Reshaping a minibinder against a Frankiaceae acetyltransferase

A tryptophan, the second of an adjacent pair on a target helix, was the most distinctive residue of this site, lying among polar and nonpolar side chains of a 68-residue minibinder. The target was the ribosomal protein S18 alanine acetyltransferase from Frankiaceae, or possibly one domain of it. All structures and outcomes here were predicted by a model, and none was measured.

Target sequence: MAAVSHPSGNRPAEQVELLPMRWWHLAGIASLERRVFDLDPWSAELFWSELAQGESRNYLVAMSAGSIVGYSGLALQGDESYIQTIGVVPEMRGRHVGTRLMLAQLREARRRGARSCGLEVRTDNHPARALYARLGFVDLGVRRGYYQPSGGDAYVMRARPIDTVGYGALLDQTAAAIDRDARAAS

Starting binder: SKKRRALEYHLFKYELKLIERGRPLTRDGLDEFIRAYKRRFGGLVDEDDVEQVRRDYEENRDYILRNP

The predicted pose of the binder on its target:
């Protein structure tokens, strides 16, 4: 397929590419963690331990203009899946990067046969909770002191079932909506 | 493989120390790391793994150099 210059006017103003997370991303992610999760950042060793799990994990980076602007990790166990982490750098928030990461992970979970996807989210992270609700996640409860060392609480949320045609349509509709929004903002 | 993952782990730790000092992982730095790694772990080092790490570096050099 021949390379074609990108026509102006029909391309999103911002290009964000999702790539598998690899060893050469980890140092950059470790140094970004405090900007992304100022109270409860993951350690560099935790990121490495996740990548070392192999096929039970799917870790992604979001790249824009040669820089990491977001990342996420999915864990799979039987027919269940979990979002282990999802982060977006402050300057790229509100541009659907988190939504694109979630869409990619939910599609991967579905591809691998998962019937549910769970996550924990800080009780005060209202934008993230709103996104998860739009993707069919519902509150299951609160885990007190879940985040360490700060001691912050987490909502436990889950989407189930995710393996239906209807859920696939929800993901496709969400993707189309953010693509329309990105074009309008350019 | 376990040998590949160990090599990559130690390289990640090496790069993290460079970043803490505001320095990128250069090609010379990678060569220095590999020489030191082979001295320390000798017979546990798989040359195919080293070659793959060098390819990973070259294919991603622009990113690696811009994220000190």

That tryptophan, target W24, met the binder's third helix, as did target R22, W23, H25, M63 and I68. The binder's first helix ran across target W23, L26, A27, A44, E45, W48 and A52. Every swap below was made in the binder.

The first design was R4F+K13L. R4 had no steady target contact, while K13 formed a salt bridge with target E45. The pair underperformed the starting design in silico, and the model could not place the binder reliably. Leucine cannot pair with a glutamate, which may have mattered, but the two swaps were not separated.

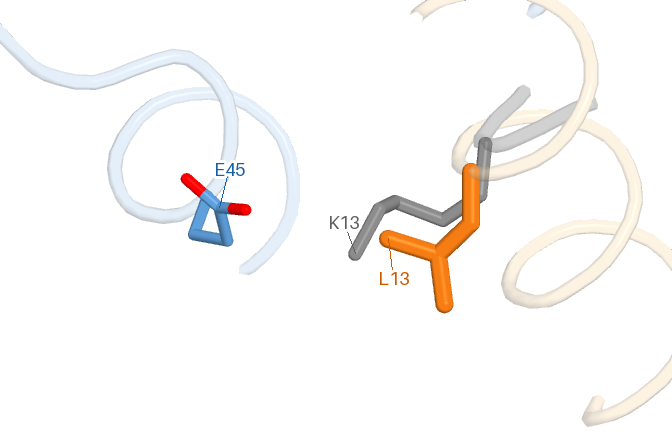
K13L beside target E45, with the old side chain in gray, the new one in orange and target residues in blue. Here and below, any dashes link polar atoms that lie close in one sampled model; a bond that most other predictions lack is treated as absent in the text.

D56S shortened a third-helix aspartate that formed a salt bridge with target R22, hydrogen-bonded to W23 and lay against W23 and W24. It scored below the start, with no dependable binding position. Serine can hydrogen-bond but has no charge to offer an arginine.

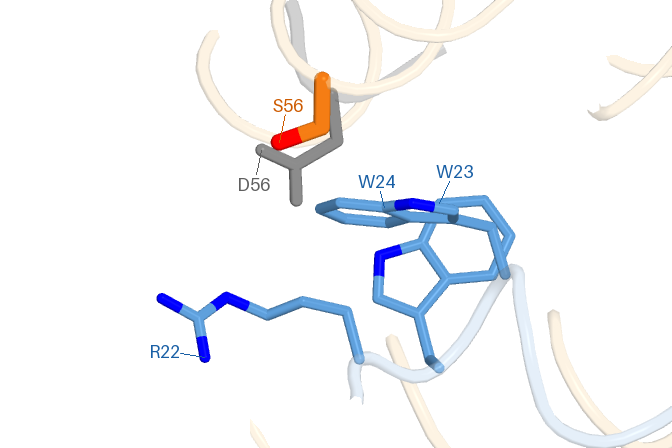
D56S with target R22, W23 and W24.

N60V replaced an asparagine that rested on target W24 and hydrogen-bonded to it. The result was a predicted loss, again with an uncertain placement. Valine is similar in size but has no polar group, suggesting that the hydrogen bond was useful.

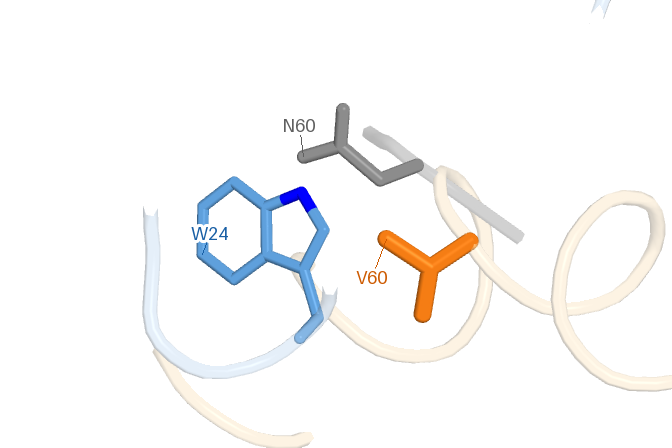
N60V with target W24.

D56S+I64M combined the serine swap, at the partner of target R22, with a change to an isoleucine touching target W24. It underperformed the start and yielded no trustworthy complex. Since D56S had done that alone, little could be learned about the methionine.

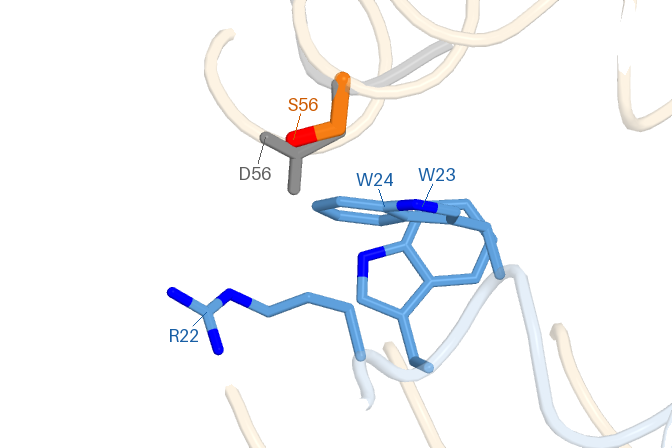
The D56S swap of this pair, with target R22, W23 and W24.

D56T put threonine in place of the same aspartate beside target R22, W23 and W24. It was expected to hurt, and the binder's position remained unsettled. An extra methyl group apparently did no more to replace the charge.

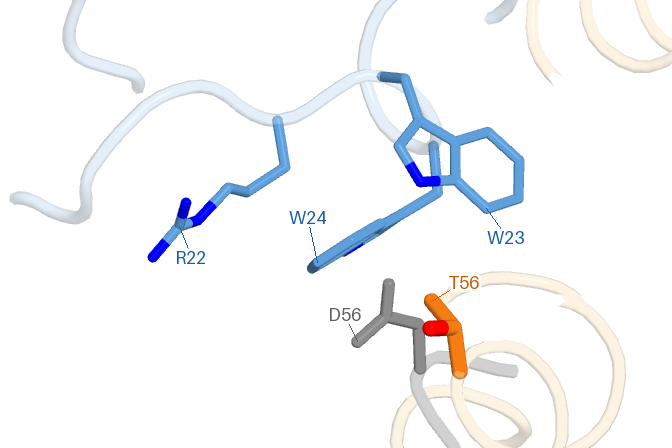
D56T with target R22, W23 and W24.

D56Y set an aromatic ring where the aspartate had met the target's arginine and paired tryptophans. This too scored below the start, without a reliable placement. Small, branched and aromatic replacements had all lost, and the missing negative charge was the simplest shared explanation.

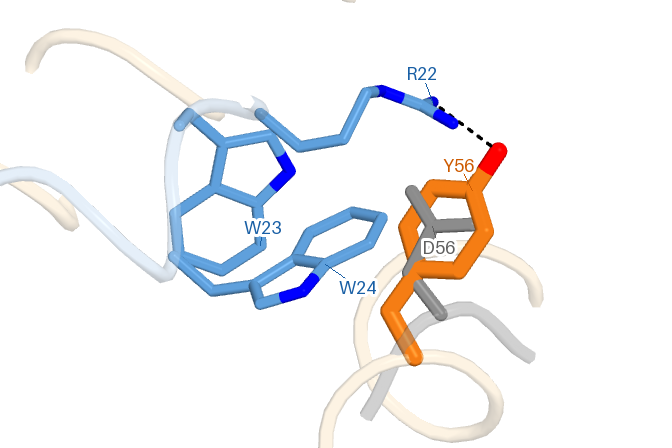
D56Y with target R22, W23 and W24.

R5L+Y63F altered both contacting helices. R5 had touched target A52 and hydrogen-bonded to its backbone, and Y63 had lain against target W24, H25, M63 and I68. The pair outperformed the start in silico and became the best design so far. L5 only grazed target W48 and A52, while F63 kept the tyrosine's neighbors, so the hydroxyl seemed dispensable. Elsewhere, binder E8 gained a salt bridge with target R22, L16 reached target A44, and R66 hydrogen-bonded to the backbone of target G66. Neither swap could be credited alone from this comparison.

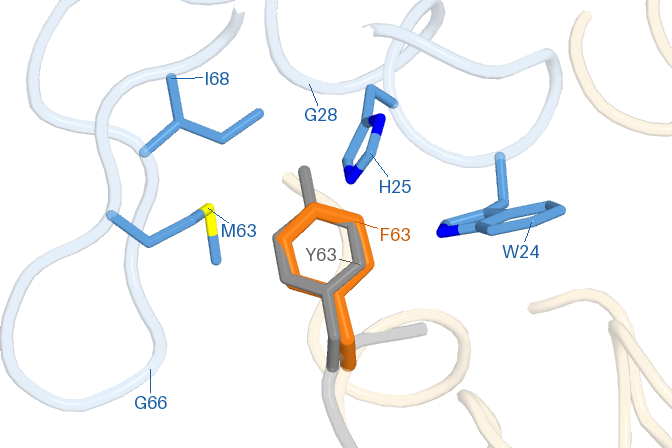
Y63F among target W24, H25, M63 and I68.

L5R restored the arginine in place of the leucine lightly touching target W48 and A52, leaving F63 intact. It was expected to reduce affinity relative to the best design so far, indicating that the leucine contributed. The arginine merely brushed the same residues, without its earlier hydrogen bond. Binder E8 and D56 lost their salt bridges to target R22, though E15 and I19 gained contact with target A27 and D56 bonded to W23. A nonpolar side chain probably suited this nonpolar edge better.

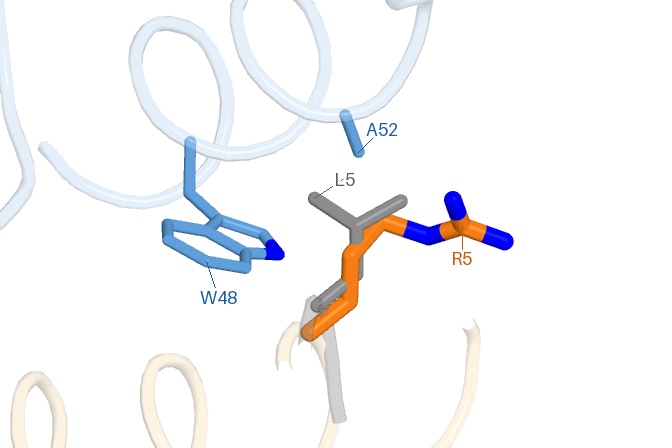
L5R with target W48 and A52.

F12L trimmed a first-helix phenylalanine seated against target L26, A44 and W48. The predicted gain was large, and the swap joined L5 and F63 in the best design so far. Leucine kept the same partners. Binder L5 settled onto target A52 and D56 regained its hydrogen bond and contact with target W23, while E8 lost its salt bridge. The ring may have been too bulky for the helix to sit comfortably.

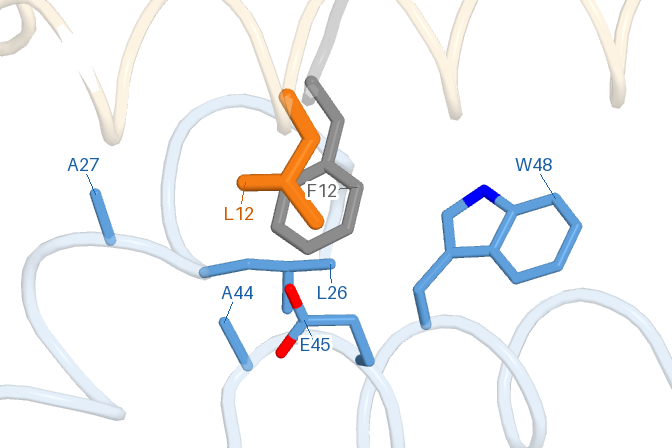
F12L among target L26, A27, A44, E45 and W48.

L12M exchanged that leucine, against target L26, A44 and W48, for a longer, unbranched side chain. It scored below the best design so far. Methionine touched the same residues, so the contacts did not explain the loss. Leucine's compact branched shape may simply have fitted better than either alternative.

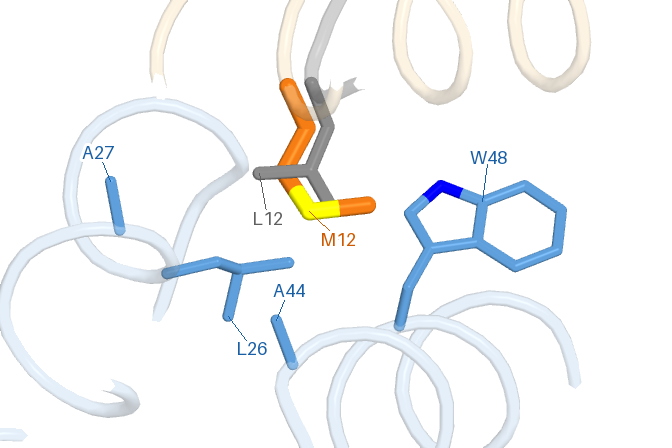
L12M among target L26, A27, A44 and W48.

E8S+L12F changed a glutamate lying on target W23 and the leucine against target L26, A44 and W48. Together they underperformed by a wide margin. S8 left W23 and only skimmed W48, while F12 kept the leucine's partners and added target E45. Binder I19 also reached target A27. The loss agreed with the earlier preference for leucine at 12, leaving the serine's share unknown.

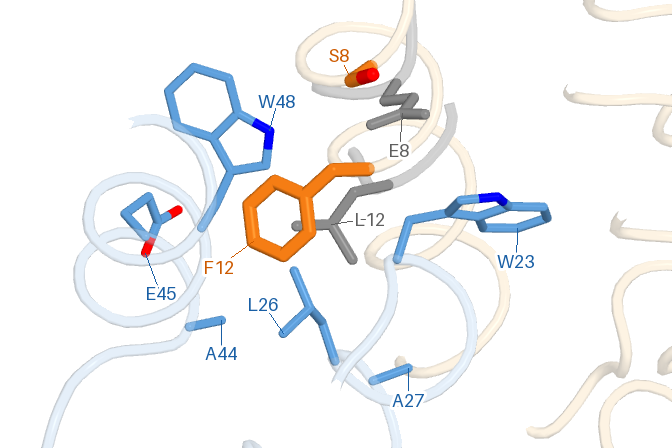
E8S+L12F with target W23, L26, A44, E45 and W48.

F63E put a charge in place of the ring resting on target W24, H25, M63 and I68. A large predicted loss followed. Of those partners, glutamate kept only I68, and binder L5 came off target A52. New contacts from binder N67 to target A27 and G28 did not compensate. This largely nonpolar patch probably needed a broad ring, which both tyrosine and phenylalanine supplied.

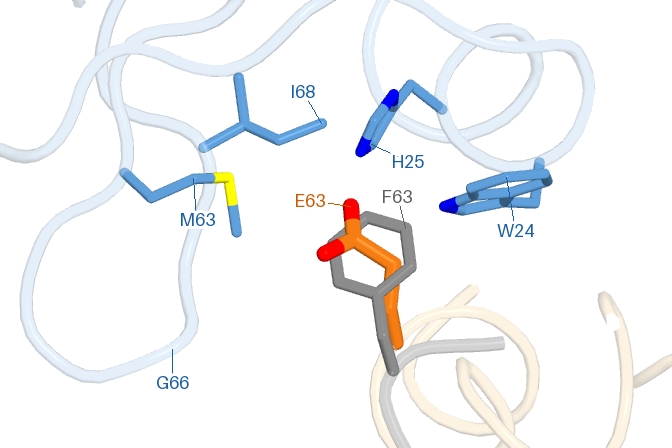
F63E with target W24, H25, M63 and I68.

N67R lengthened a loop residue near the binder's end that had faint contact with target W24, A27 and G28. The swap was expected to hurt. Arginine found no steady partner, although the lost contacts were too light to explain the result firmly.

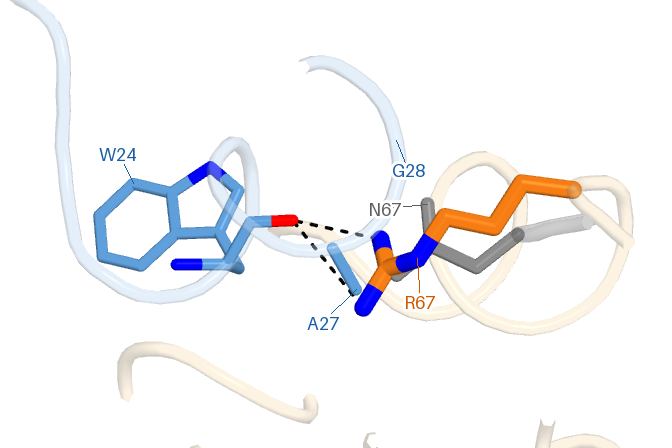
N67R near target W24, A27 and G28.

R66L replaced a third-helix arginine hydrogen-bonded to the backbone of target G66. It scored far below the best design so far. Leucine made no lasting contact, and its side chain cannot donate a hydrogen bond. The arginine had probably fastened this end of the helix to the target's loop.

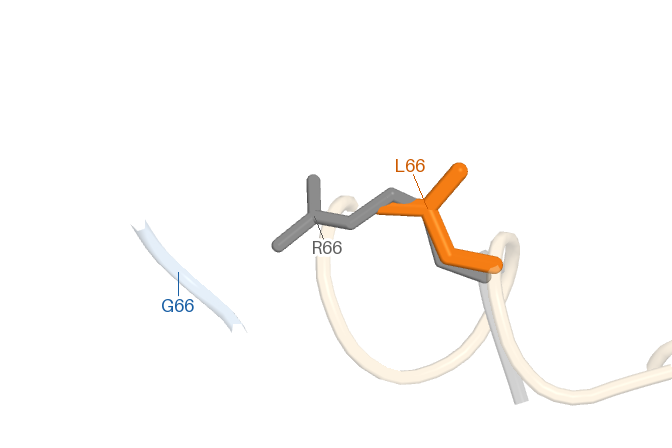
R66L near target G66.

E15H changed a first-helix glutamate that only brushed target W23 and A27. It was expected to enhance affinity and was carried forward in the best design so far. Histidine lightly touched those residues and target W24, while binder D56 lost its hydrogen bond and contact with W23. Removing a charge beside the tryptophans may have helped, but the contacts offered no clear reason.

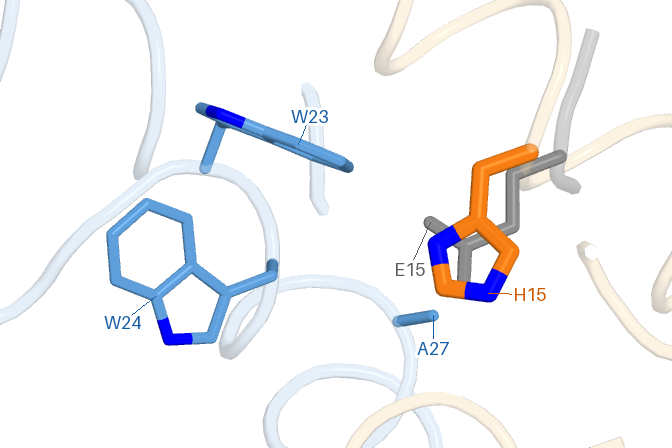
E15H near target W23, W24 and A27.

G29D added an acidic side chain in the binder's second helix, where glycine had no steady target contact. It scored about level with the best design so far and was not kept. The aspartate likewise stayed clear of the target, consistent with the lack of effect.

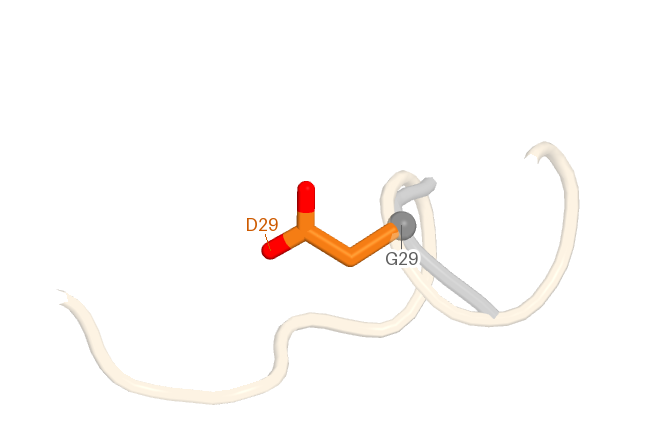
G29D, with no target residue close enough to draw.

A6R enlarged a first-helix alanine that had no regular target partner. The prediction was essentially unchanged, and alanine stayed. Arginine made no steady contact either. The hydrogen bond from binder N60 to target W24 disappeared, a caution against treating that bond as indispensable.

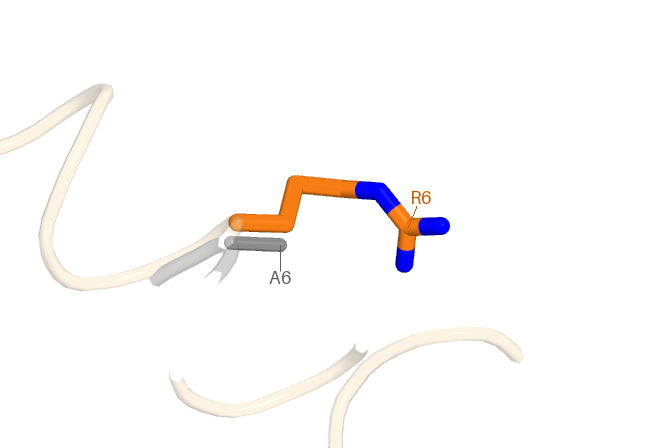
A6R, with no target residue near enough to show.

L25P replaced a leucine in a binder loop that leaned on target W23. The predicted loss was large. Proline made no steady contact, and N60 lost its hydrogen bond to target W24, although H15 moved onto W23. Lost nonpolar contact and a more constrained loop were both plausible causes.

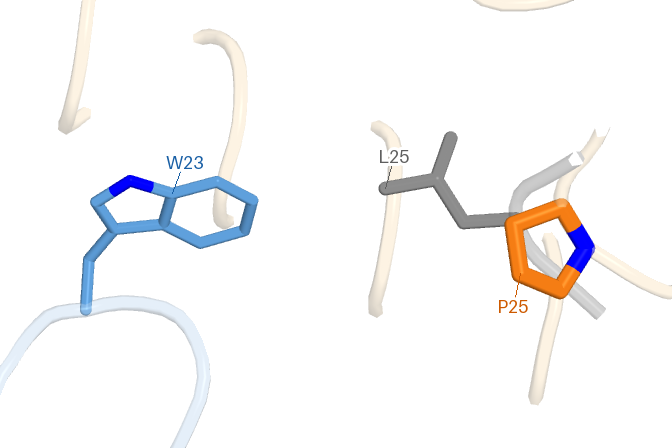
L25P near target W23.

The best design overall carried R5L+F12L+E15H+Y63F. It scored far above the start, and its interface was predicted with confidence.

Final binder: SKKRLALEYHLLKYHLKLIERGRPLTRDGLDEFIRAYKRRFGGLVDEDDVEQVRRDYEENRDFILRNP

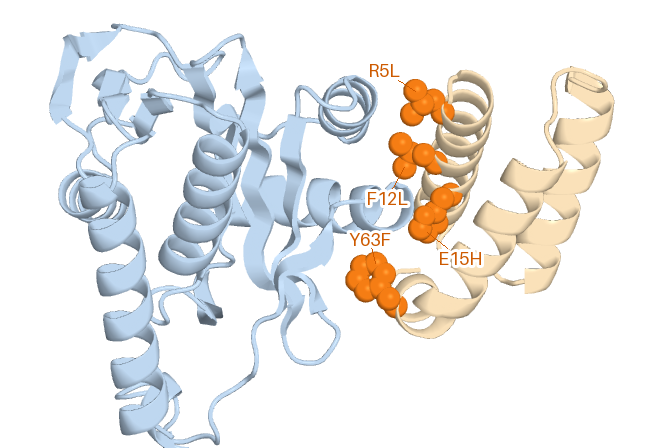
The final complex, with the target in pale blue, the binder in pale orange and side chains that differ from the start as orange spheres.

For this target, the predictions favored nonpolar cover on the helical face. Leucine at binder 12, against target L26 and W48, beat both phenylalanine and methionine, and leucine at 5, on W48 and A52, beat arginine. Binder L25 covered target W23 together with E8 and L11, while Y9 met W48 and L16 met A27 and A44, though several of these positions were never varied. Histidine was preferred to glutamate at 15 despite making little contact.

Around target W24, the predictions favored an aromatic ring at binder 63, flanked by N60 and I64, with polar anchors on either side: aspartate at 56 for target R22, which E8 also paired with in the final model, and arginine at 66 for target G66 and S67. They argued against a neutral residue at 56, valine at 60, glutamate at 63, leucine at 66, arginine at 67 and proline at 25. Binder R4 remained close to the like charge of target R22, an open question because it was never swapped alone.